# Editing an antibody Fv against Cas2

The surface this antibody Fv covers on the bacterial CRISPR-associated endoribonuclease Cas2 is mostly helical, with a short loop at one edge. It is rich in lysine and arginine, interspersed with polar and hydrophobic side chains.

Target sequence: MYFVVSYDISDDKRRTKIHNTLKSYGQRVQYSVFECDLTDTQYAKLRGRLSKLIKPDTDSIRFYFLCACCRGKVERIGGELPRDNTIFFV

Starting Fv: VH: QVQLVESGPALVKPTQTLTLTCSFSGFSFTNEFAIISWIRQPPGKALEWLALIWGSDIKSYSSSLKTRLTISKDTSKSQVVLTMTNMDPVDTATYYCAREDGAEYSIDDYFDLWGRGTLVTVSS VL: QPVLTQPPSASGTPGQRVTISCSGSSSIIGDNDISWYQQVPGTAPKLLIYGDDERASGVPDRFSGSKSATSASLAISGLQSEDEADYYCAALLLTPTEYWVFGGGTKLTVL

Structure prediction before any mutation:
């Protein structure tokens, strides 16, 4: 499954933990935005760890799942962040 | 009272299958954040993590042992079960079950509760 | 090759300060929080430190933790005879699956 995940986390320590968690499963494309291509099992693990970390009354994480046809239509304008060499692994 | 208790002790012959049960009380394992691990320690040696299971039934295994391990839960009996196939004398160890922090929305990962451990001996 | 490396032993006399190191790569030590466990011989491990530097409930303040990019440290000040035990560091690693690793353990002897 392919998705874009965006997060809005108020606490600095928790935001760093969420960033490091997502870095293990996908690639950062903006400061708080990752792209992931995961199996159902890998997504379940990621979802579990992120759900455990957030405080629902102050934090949010959004997942935008893209079908195969929409995946190739992702466009960007502007510079890019440093890329993490850890990418979509099983 | 929150506690974990491993089944056993056990004496197993080489090639046999080990089944260990971790009985827990004082917390809900149907909670999506509940996680229990199995960890072993051969006599005089270091701790070695084996597997974990979430209350949501997410599972992870040690990469070196994953072909021999199965972890499962029985929520009606408040139990987590570890099965390890093809036992060998080098698998002789104390086996512990342990819980990761039970507080919701904890930032940190750690084992906050350990069972007393159970000795498993694999005799030749 | 061990993912988390600890010295196999450490020693001190009562009242001294002792440190135990836990070394690894920056992607392991720097990116993940470290917890520390005390194991008195013949007993189960007991949590001492979590989140790199937070003491577990009931742990004396003479135990402290710290971390750099490639090393975590457990410090014990005012060493006491009951501190004689094995000490383990641990981390949860999420790449690309989740699993726990323990250091090799350090046997602390109080002389």
């Amino acid at each position: 499954m392919y998705f874009v995940v965006s997060y809005d986390i108020s606490d600095d320590k928790r935001r760093t933990k969420i960033h490091n968690t997502l870095k293990s499963y996908g690639q950062r494309v903006q400061y708080s935005v990752f792209e992931c291509d995961l199996t159902d099992t890998q997504y379940a693990k990621l979802r579990g760890r992120l759900s455990k970390l957030i405080k629902p009354d102050t934090d949010s994480i959004r997942f935008y799942f893209l079908c195969a046809c929409c995946r190739g239509k992702v466009e960007r304008i502007g510079g890019e962040l440093p890329r993490d060499n850890t990418i979509f692994f099983v | 009272q929150v506690q974990l208790v491993e089944s056993g002790p056990a004496l197993v012959k080489p090639t046999q299958t080990l089944t260990l049960t971790c009985s827990f009380s004082g917390f809900s394992f149907t909670n999506e954040f509940a996680i229990i691990s199995w960890i072993r320690q051969p006599p005089g040696k270091a701790l070695e993590w084996l597997a974990l299971i979430w209350g949501s039934d997410i599972k992870s295994y040690s990469s070196s042992l994953k072909t021999r391990l199965t972890i499962s839960k029985d929520t009606s009996k408040s139990q987590v079960v570890l099965t390890m196939t093809n036992m060998d004398p080098v698998d002789t160890a104390t086996y512990y079950c342990a819980r990761e922090d039970g507080a919701e929305y904890s930032i940190d990962d750690y084992f906050d509760l350990w069972g007393r451990g159970t000795l498993v001996t694999v005799s030749s | 090759q061990p993912v988390l490396t600890q010295p196999p032993s450490a020693s001190g006399t009562p009242g001294q300060r002792v440190t135990i190191s836990c070394s690894g790569s920056s992607s392991i030590i720097g990116d993940n929080d470290i917890s520390w466990y005390q194991q008195v011989p013949g007993t189960a491990p007991k949590l001492l430190i979590y989140g790199d530097d937070e003491r577990a409930s009931g742990v004396p303040d003479r135990f402290s933790g710290s971390k750099s990019a490639t090393s975590a440290s457990l410090a014990i000040s005012g060493l006491q005879s009951e501190d004689e035990a094995d000490y383990y560091c641990a981390a949860l690693l999420l790449t690309p699956t989740e699993y726990w690793v323990f250091g090799g353990g350090t046997k602390l002897t109080v002389l």

Binder residues are marked HC (heavy chain) or LC (light chain), and unmarked residues belong to Cas2. Numbering is sequential along each chain. Every structure and binding outcome here is computed rather than measured. Each trial edits the parent sequence, the best design so far.

## Trial 1: HC I35->T, HC D101->G, HC Y105->H

Introducing these edits is predicted to lower binding. In CDR-H3, HC Y105 pairs its backbone with K52 and lies against I54, K55 and P56. Histidine keeps only the P56 packing and hydrogen-bonds to the S51 and I54 backbones instead. That rearrangement may be the cost, though the other edits, which only graze Cas2, could alter the binder's loops.

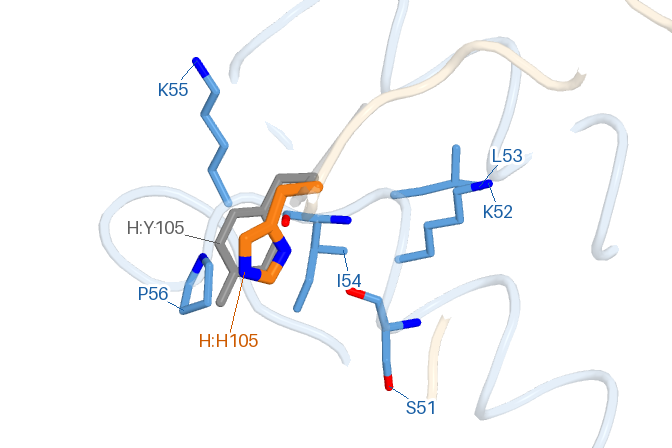
HC Y105->H beside target residues S51 to P56, with the old side chain gray, the new one orange and the target blue. The close-ups each come from a single predicted structure, whose polar contacts are dashed; the text follows the consensus of the predictions, so the two can differ.

## Trial 2: HC E100->I, HC Y105->G, LC L93->M

Relative to the parent sequence, these edits make a poorer predicted binder. Isoleucine cannot keep the HC E100 salt bridge to R49, and HC G105 makes no lasting contact in this model. LC 93 stays off the target, so the CDR-H3 losses are the likelier cause.

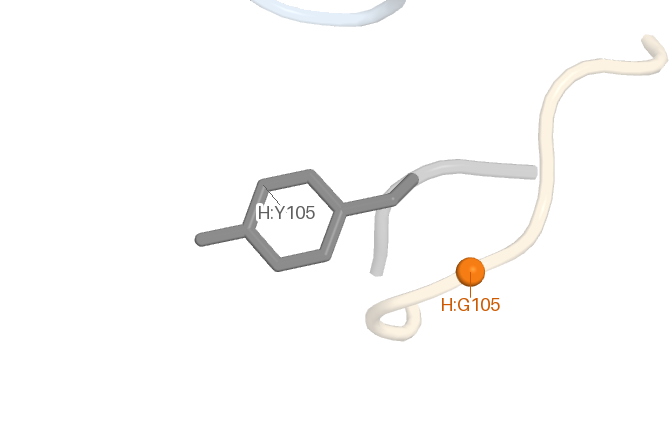
HC Y105->G, with no target residue near enough to draw.

## Trial 3: HC E100->H, HC Y105->N, HC I107->T

The computed verdict on this variant is an impaired binder. HC 100 loses R49, and HC N105 merely brushes the target loop. HC T107 keeps K17 but trades K13 and R14 for L53, while HC D108 loses its K13 salt bridge. The weakening appears spread across CDR-H3.

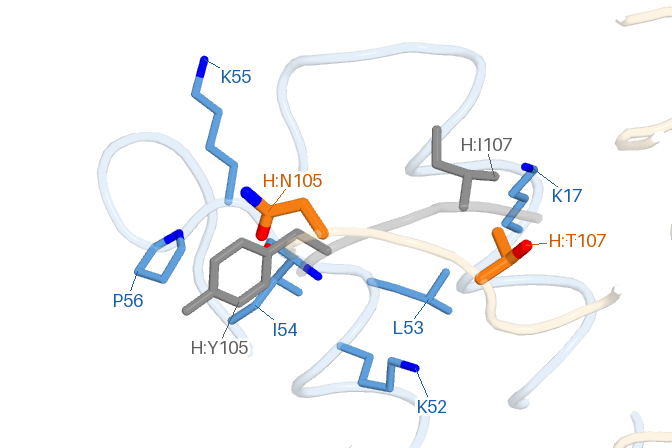
HC I107->T and HC Y105->N with target K17 and K52 to P56.

## Trial 4: LC G51->D, LC L92->F, LC T95->I

This variant's modelled grip is far looser than before. The original residues, in CDR-L2 and CDR-L3, only skim K13, R49 and S24, respectively. All three replacements are larger, but the variant has no reliable placement on Cas2, so contacts cannot explain the drop.

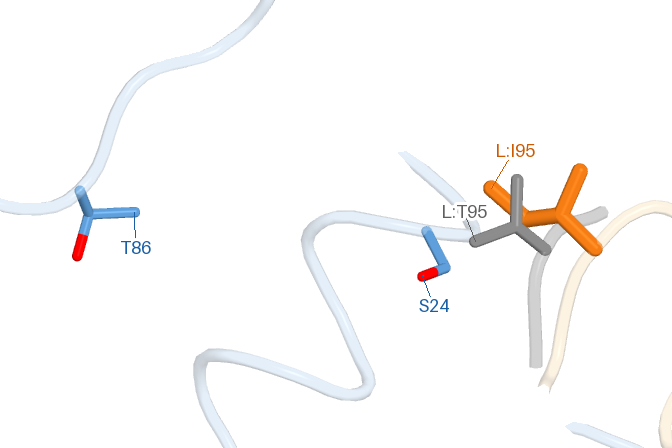
LC T95->I with target S24 and T86.

## Trial 5: HC I35->M, LC L94->D, LC P96->L

The binder with these edits is predicted to underperform the parent sequence. In CDR-L3, LC L94 rests against T21 and R49, packing that the short, charged aspartate gives up. The salt bridges from HC E100 to R49 and HC D108 to K13 also go. LC L96 gains packing against Y25 and Q42, apparently too little to compensate, and HC 35 remains marginal.

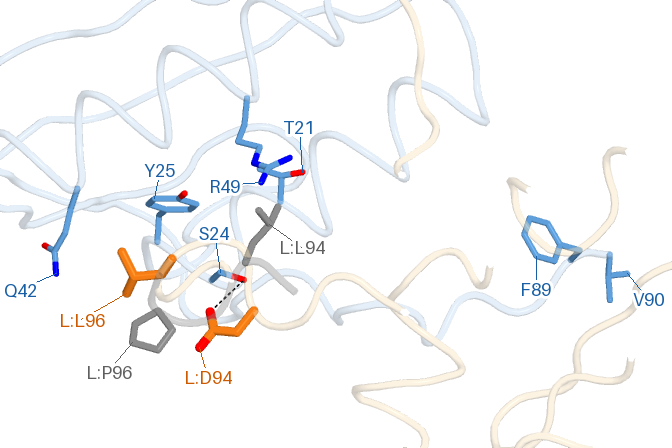
LC P96->L and LC L94->D with target T21, S24, Y25, Q42 and R49.

## Trial 6: HC D109->Y, LC G51->D, LC T97->I

Against the parent sequence, this variant is expected to bind more weakly. HC D109 pairs with K17, R49 and K52, whereas tyrosine only leans on R49. LC D51 picks up K13 as HC D108 switches from K13 to K17, and LC 97 stays peripheral. Removing a carboxylate from that basic cluster probably outweighs the new pairings.

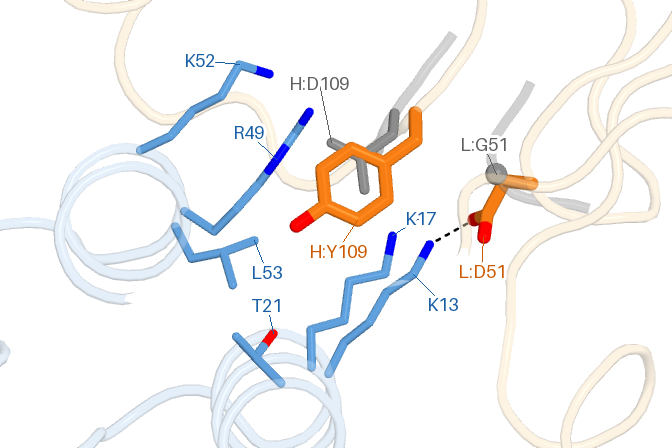
HC D109->Y and LC G51->D with target K13, K17, R49 and K52.

## Trial 7: HC K59->W, HC I107->W, LC P96->I

Making these edits lowers predicted binding. The bulky HC W107 contacts R14 and L53 but leaves K13 and K17, and neighbouring HC D108 loses K13, suggesting an awkward fit. HC W59 in CDR-H2 gains a backbone hydrogen bond to K45, and LC I96 reaches Q42, without rescuing the variant.

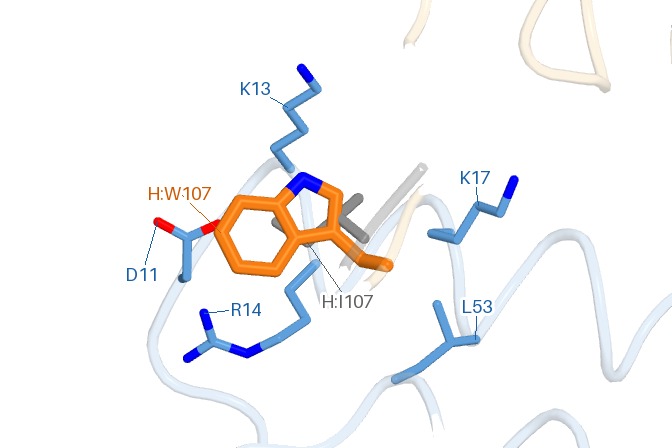
HC I107->W with target K13, R14, K17 and L53.

## Trial 8: HC K59->Y, LC D31->Q, LC L92->Q

Compared with the parent sequence, these edits give a far poorer predicted binder. LC D31 in CDR-L1 contacts N20 and forms a salt bridge with K23, which neutral glutamine cannot reproduce. The other two positions start with little contact. No trustworthy docking emerges, so the cause remains uncertain.

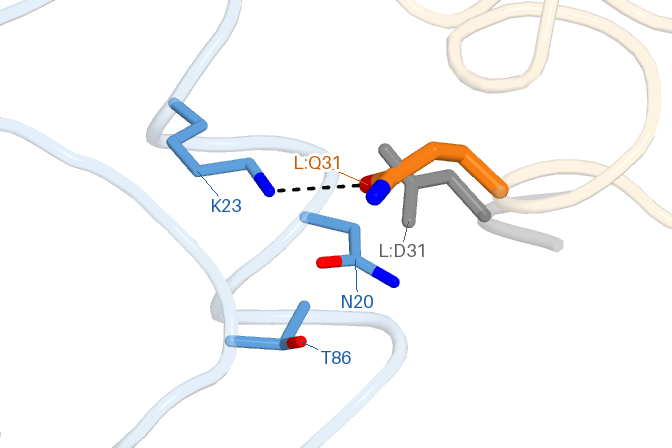
LC D31->Q with target N20, K23 and T86.

## Trial 9: HC S60->A, LC P96->L, LC E98->K

The prediction here is a severely impaired binder. Reversing the charge at LC 98 removes its R49 salt bridge, and alanine removes the HC S60 hydrogen bond to K45. HC E100 also loses R49, and HC Y105 its backbone bond to K52. LC L96 does meet Q42, but a lysine facing this basic surface is plausibly costly.

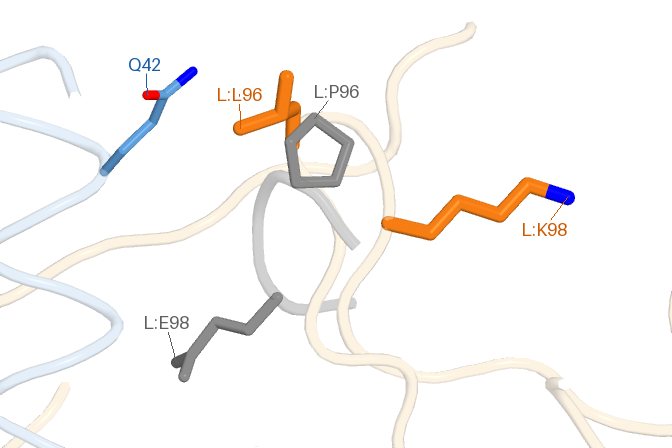
LC P96->L and LC E98->K with target Q42.

## Trial 10: HC D101->E, LC D31->I, LC L94->T

The variant's computed hold on Cas2 is looser than before. LC I31 still touches N20 but loses the hydrogen bond there and the K23 salt bridge. LC T94 leaves T21 and R49 for S24 and Y25, and HC D108 releases K13. New hydrogen bonds, including one from the HC E101 backbone to K52, seem not to repay the lost packing and charge pairs.

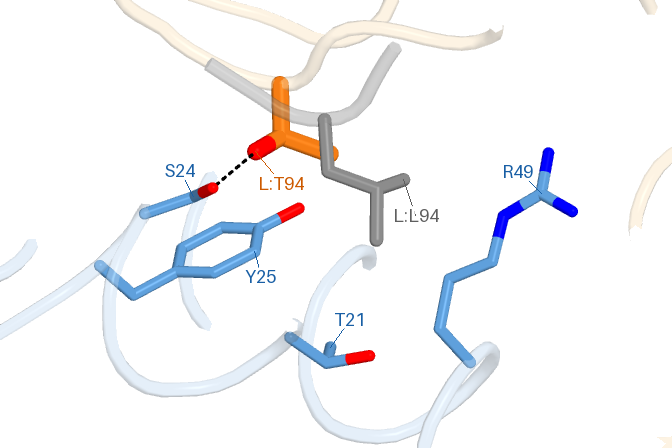
LC L94->T with target T21, S24, Y25 and R49.

## Trial 11: HC Y105->R, HC D109->G, LC D31->R

With these edits, the modelled binder falls short of the parent sequence. Glycine erases all three HC D109 salt bridges, HC R105 hardly engages the target loop, and LC R31 puts positive charge beside K23. Removing two acids while adding two arginines probably works against the positive surface.

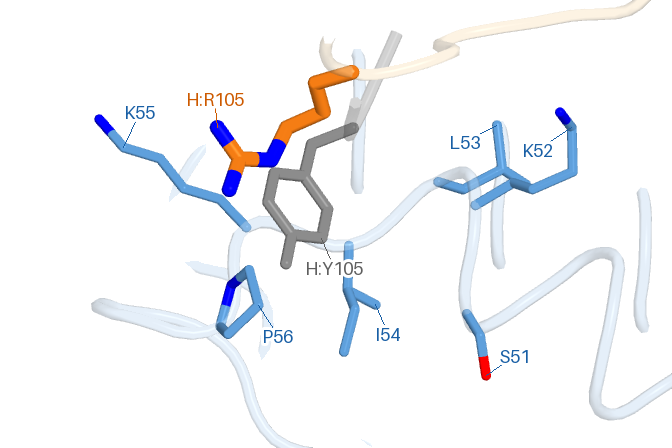
HC Y105->R with target residues S51 to P56.

## Trial 12: HC S60->D, HC E100->D, LC P96->I

Set against the parent sequence, this variant is predicted to bind tighter, and all three edits carry forward. In CDR-H2, HC D60 turns a hydrogen bond with K45 into a salt bridge. LC I96 settles against S24, Y25 and Q42, which proline only skimmed, and its backbone bonds to K45. These gains seem to outweigh the salt bridges lost from HC 100 to R49, HC D108 to K13 and HC D109 to K17.

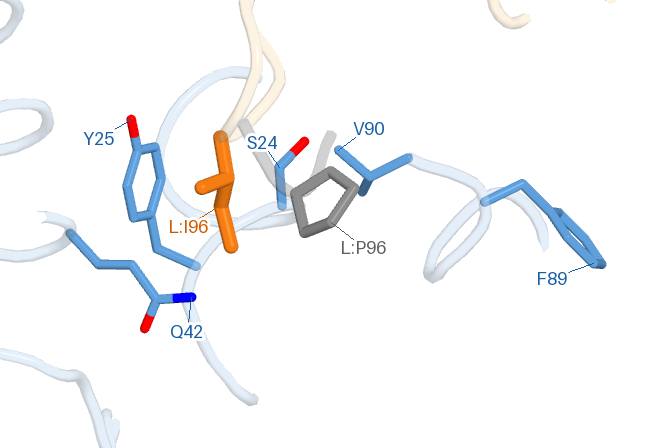
LC P96->I with target S24, Y25 and Q42.

## Trial 13: HC E104->Q, HC I107->T, LC I96->P

Introducing these edits is expected to reduce binding. HC Q104 gains packing against K52, while HC T107 and LC P96 keep their predecessors' partners. Elsewhere, HC D108 regains K13, but HC W54 loses K52 and LC L94 loses K17. These mixed changes do not clearly explain the decline.

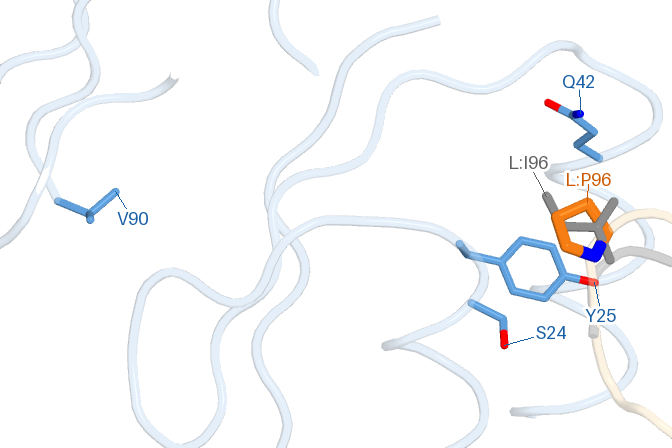
LC I96->P with target S24, Y25, Q42 and V90.

## Trial 14: HC E104->V, HC I107->Q, LC I96->Y

Relative to the parent sequence, this set makes a much poorer computed binder. HC Q107 loses packing against K13 and R14, HC V104 stays unengaged, and HC F33 and HC W54 both come off K52. LC Y96 leaves S24 and extends to L38 and F88. Its large ring may shift the binder, though this trial cannot isolate that effect.

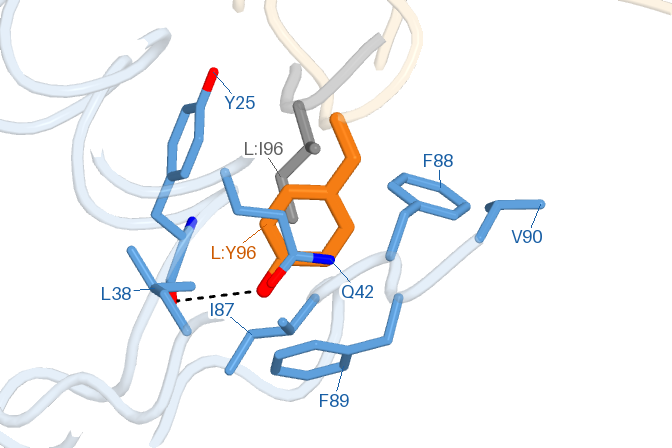
LC I96->Y with target Y25, L38, Q42 and F88.

## Trial 15: HC E104->Q, HC Y105->G, HC I107->T

The predicted verdict is an improved binder, which becomes the parent sequence. Where glutamate had no stable contact, HC Q104 hydrogen-bonds to the S51 backbone and lies against K52 and P56. HC G105 exchanges ring packing for backbone-to-backbone bonds with K52 and I54. HC T107 keeps K13 and R14, and HC D108 recovers K13.

Flexible glycine may let CDR-H3 fit closely against the target loop. Yet it appears in the weaker variant of trial 2, as its two companions do in trial 13, so the benefit seems to depend on the combination.

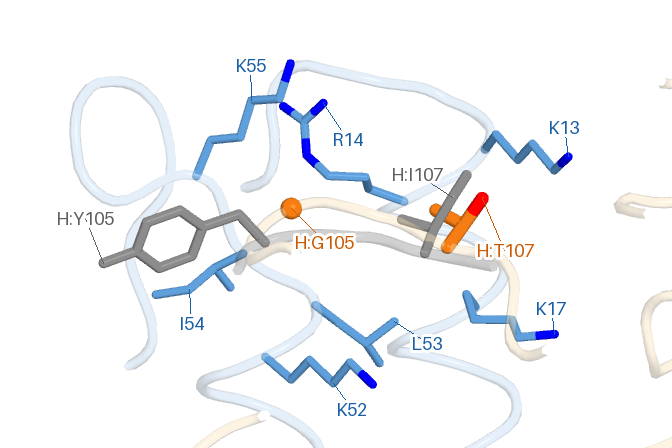
HC I107->T and HC Y105->G with target K13, R14, K17 and K52 to K55.

## Trial 16: HC A103->V, HC D109->E, LC L94->I

This variant's predicted grip is tighter than before, and its edits are kept. LC I94 retains R49 while adding T21 packing and a backbone hydrogen bond to S24. HC E109 preserves the R49 and K52 salt bridges with a longer arm, and HC 103 still only grazes K52. The visible gain is at LC 94, but any of these conservative changes could contribute.

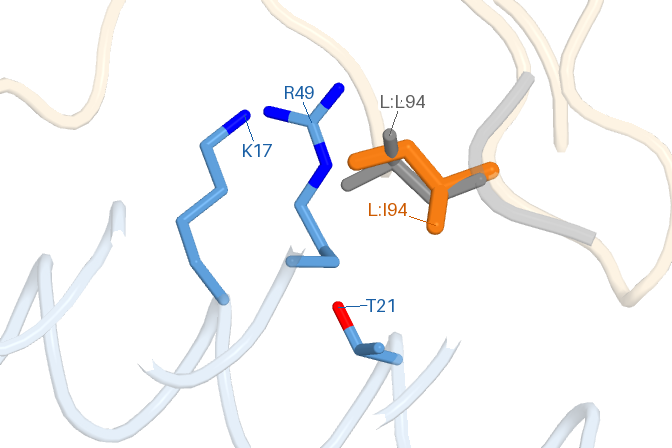
LC L94->I with target K17, T21 and R49.

## Trial 17: HC S106->D, HC D108->L, LC I96->F

Versus the parent sequence, this variant is computed to bind more weakly. Leucine forfeits the HC D108 salt bridge to K13, HC D106 stays marginal, and LC F96 reaches the same Y25 and Q42 as isoleucine. HC E109 abandons R49 and K52 for K17. Although HC D60 picks up R49, the disturbed charge network is a plausible cause.

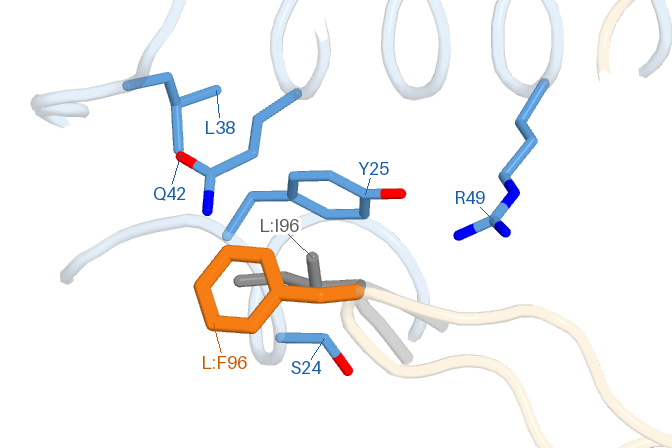
LC I96->F with target S24, Y25, L38, Q42 and R49.

## The final design and what Cas2 wants

The best design is that of trial 16, predicted to bind far better than the start, with a confidently modelled interface. It carries HC S60->D, HC E100->D, HC A103->V, HC E104->Q, HC Y105->G, HC I107->T, HC D109->E, LC L94->I and LC P96->I.

Final Fv: VH: QVQLVESGPALVKPTQTLTLTCSFSGFSFTNEFAIISWIRQPPGKALEWLALIWGSDIKDYSSSLKTRLTISKDTSKSQVVLTMTNMDPVDTATYYCARDDGVQGSTDEYFDLWGRGTLVTVSS VL: QPVLTQPPSASGTPGQRVTISCSGSSSIIGDNDISWYQQVPGTAPKLLIYGDDERASGVPDRFSGSKSATSASLAISGLQSEDEADYYCAALLITITEYWVFGGGTKLTVL

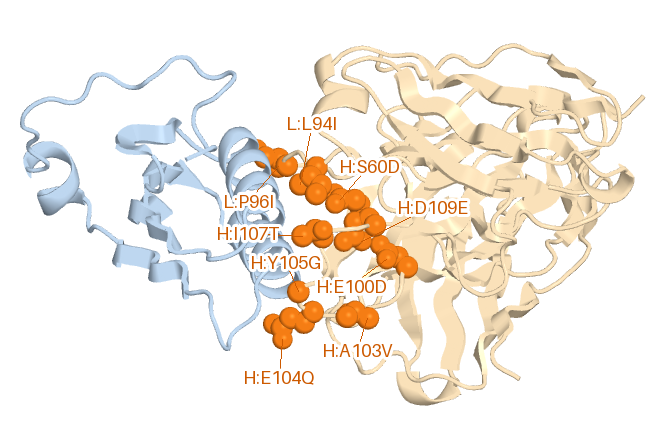
The final complex, with Cas2 pale blue, the binder pale orange and side chains that differ from the start as orange spheres.

The predictions favor acids facing the target's basic residues: HC D60 at K45, HC D100 at K52, HC D108 at K13, HC E109 at R49 and K52, LC D33 at K13 and K17, and LC E98 at R49.

Around these, they favor moderate hydrophobic packing, with LC I94 against T21 and R49, and LC I96 against Y25 and Q42. The unedited HC F33, HC W54 and HC I58 cover the helix from K45 to K52. In CDR-H3, polar HC Q104, flexible HC G105 and compact HC T107 are favored together, the first two bonding to the target backbone and the third resting on K13, R14 and K17.

Since edits always come in threes, no single substitution is proven responsible. Still, the predictions argue against adding positive charge, removing the acids at HC 100, HC 108, HC 109, LC 31 or LC 98, making LC 94 polar, or placing aromatic rings at HC 107 or LC 96.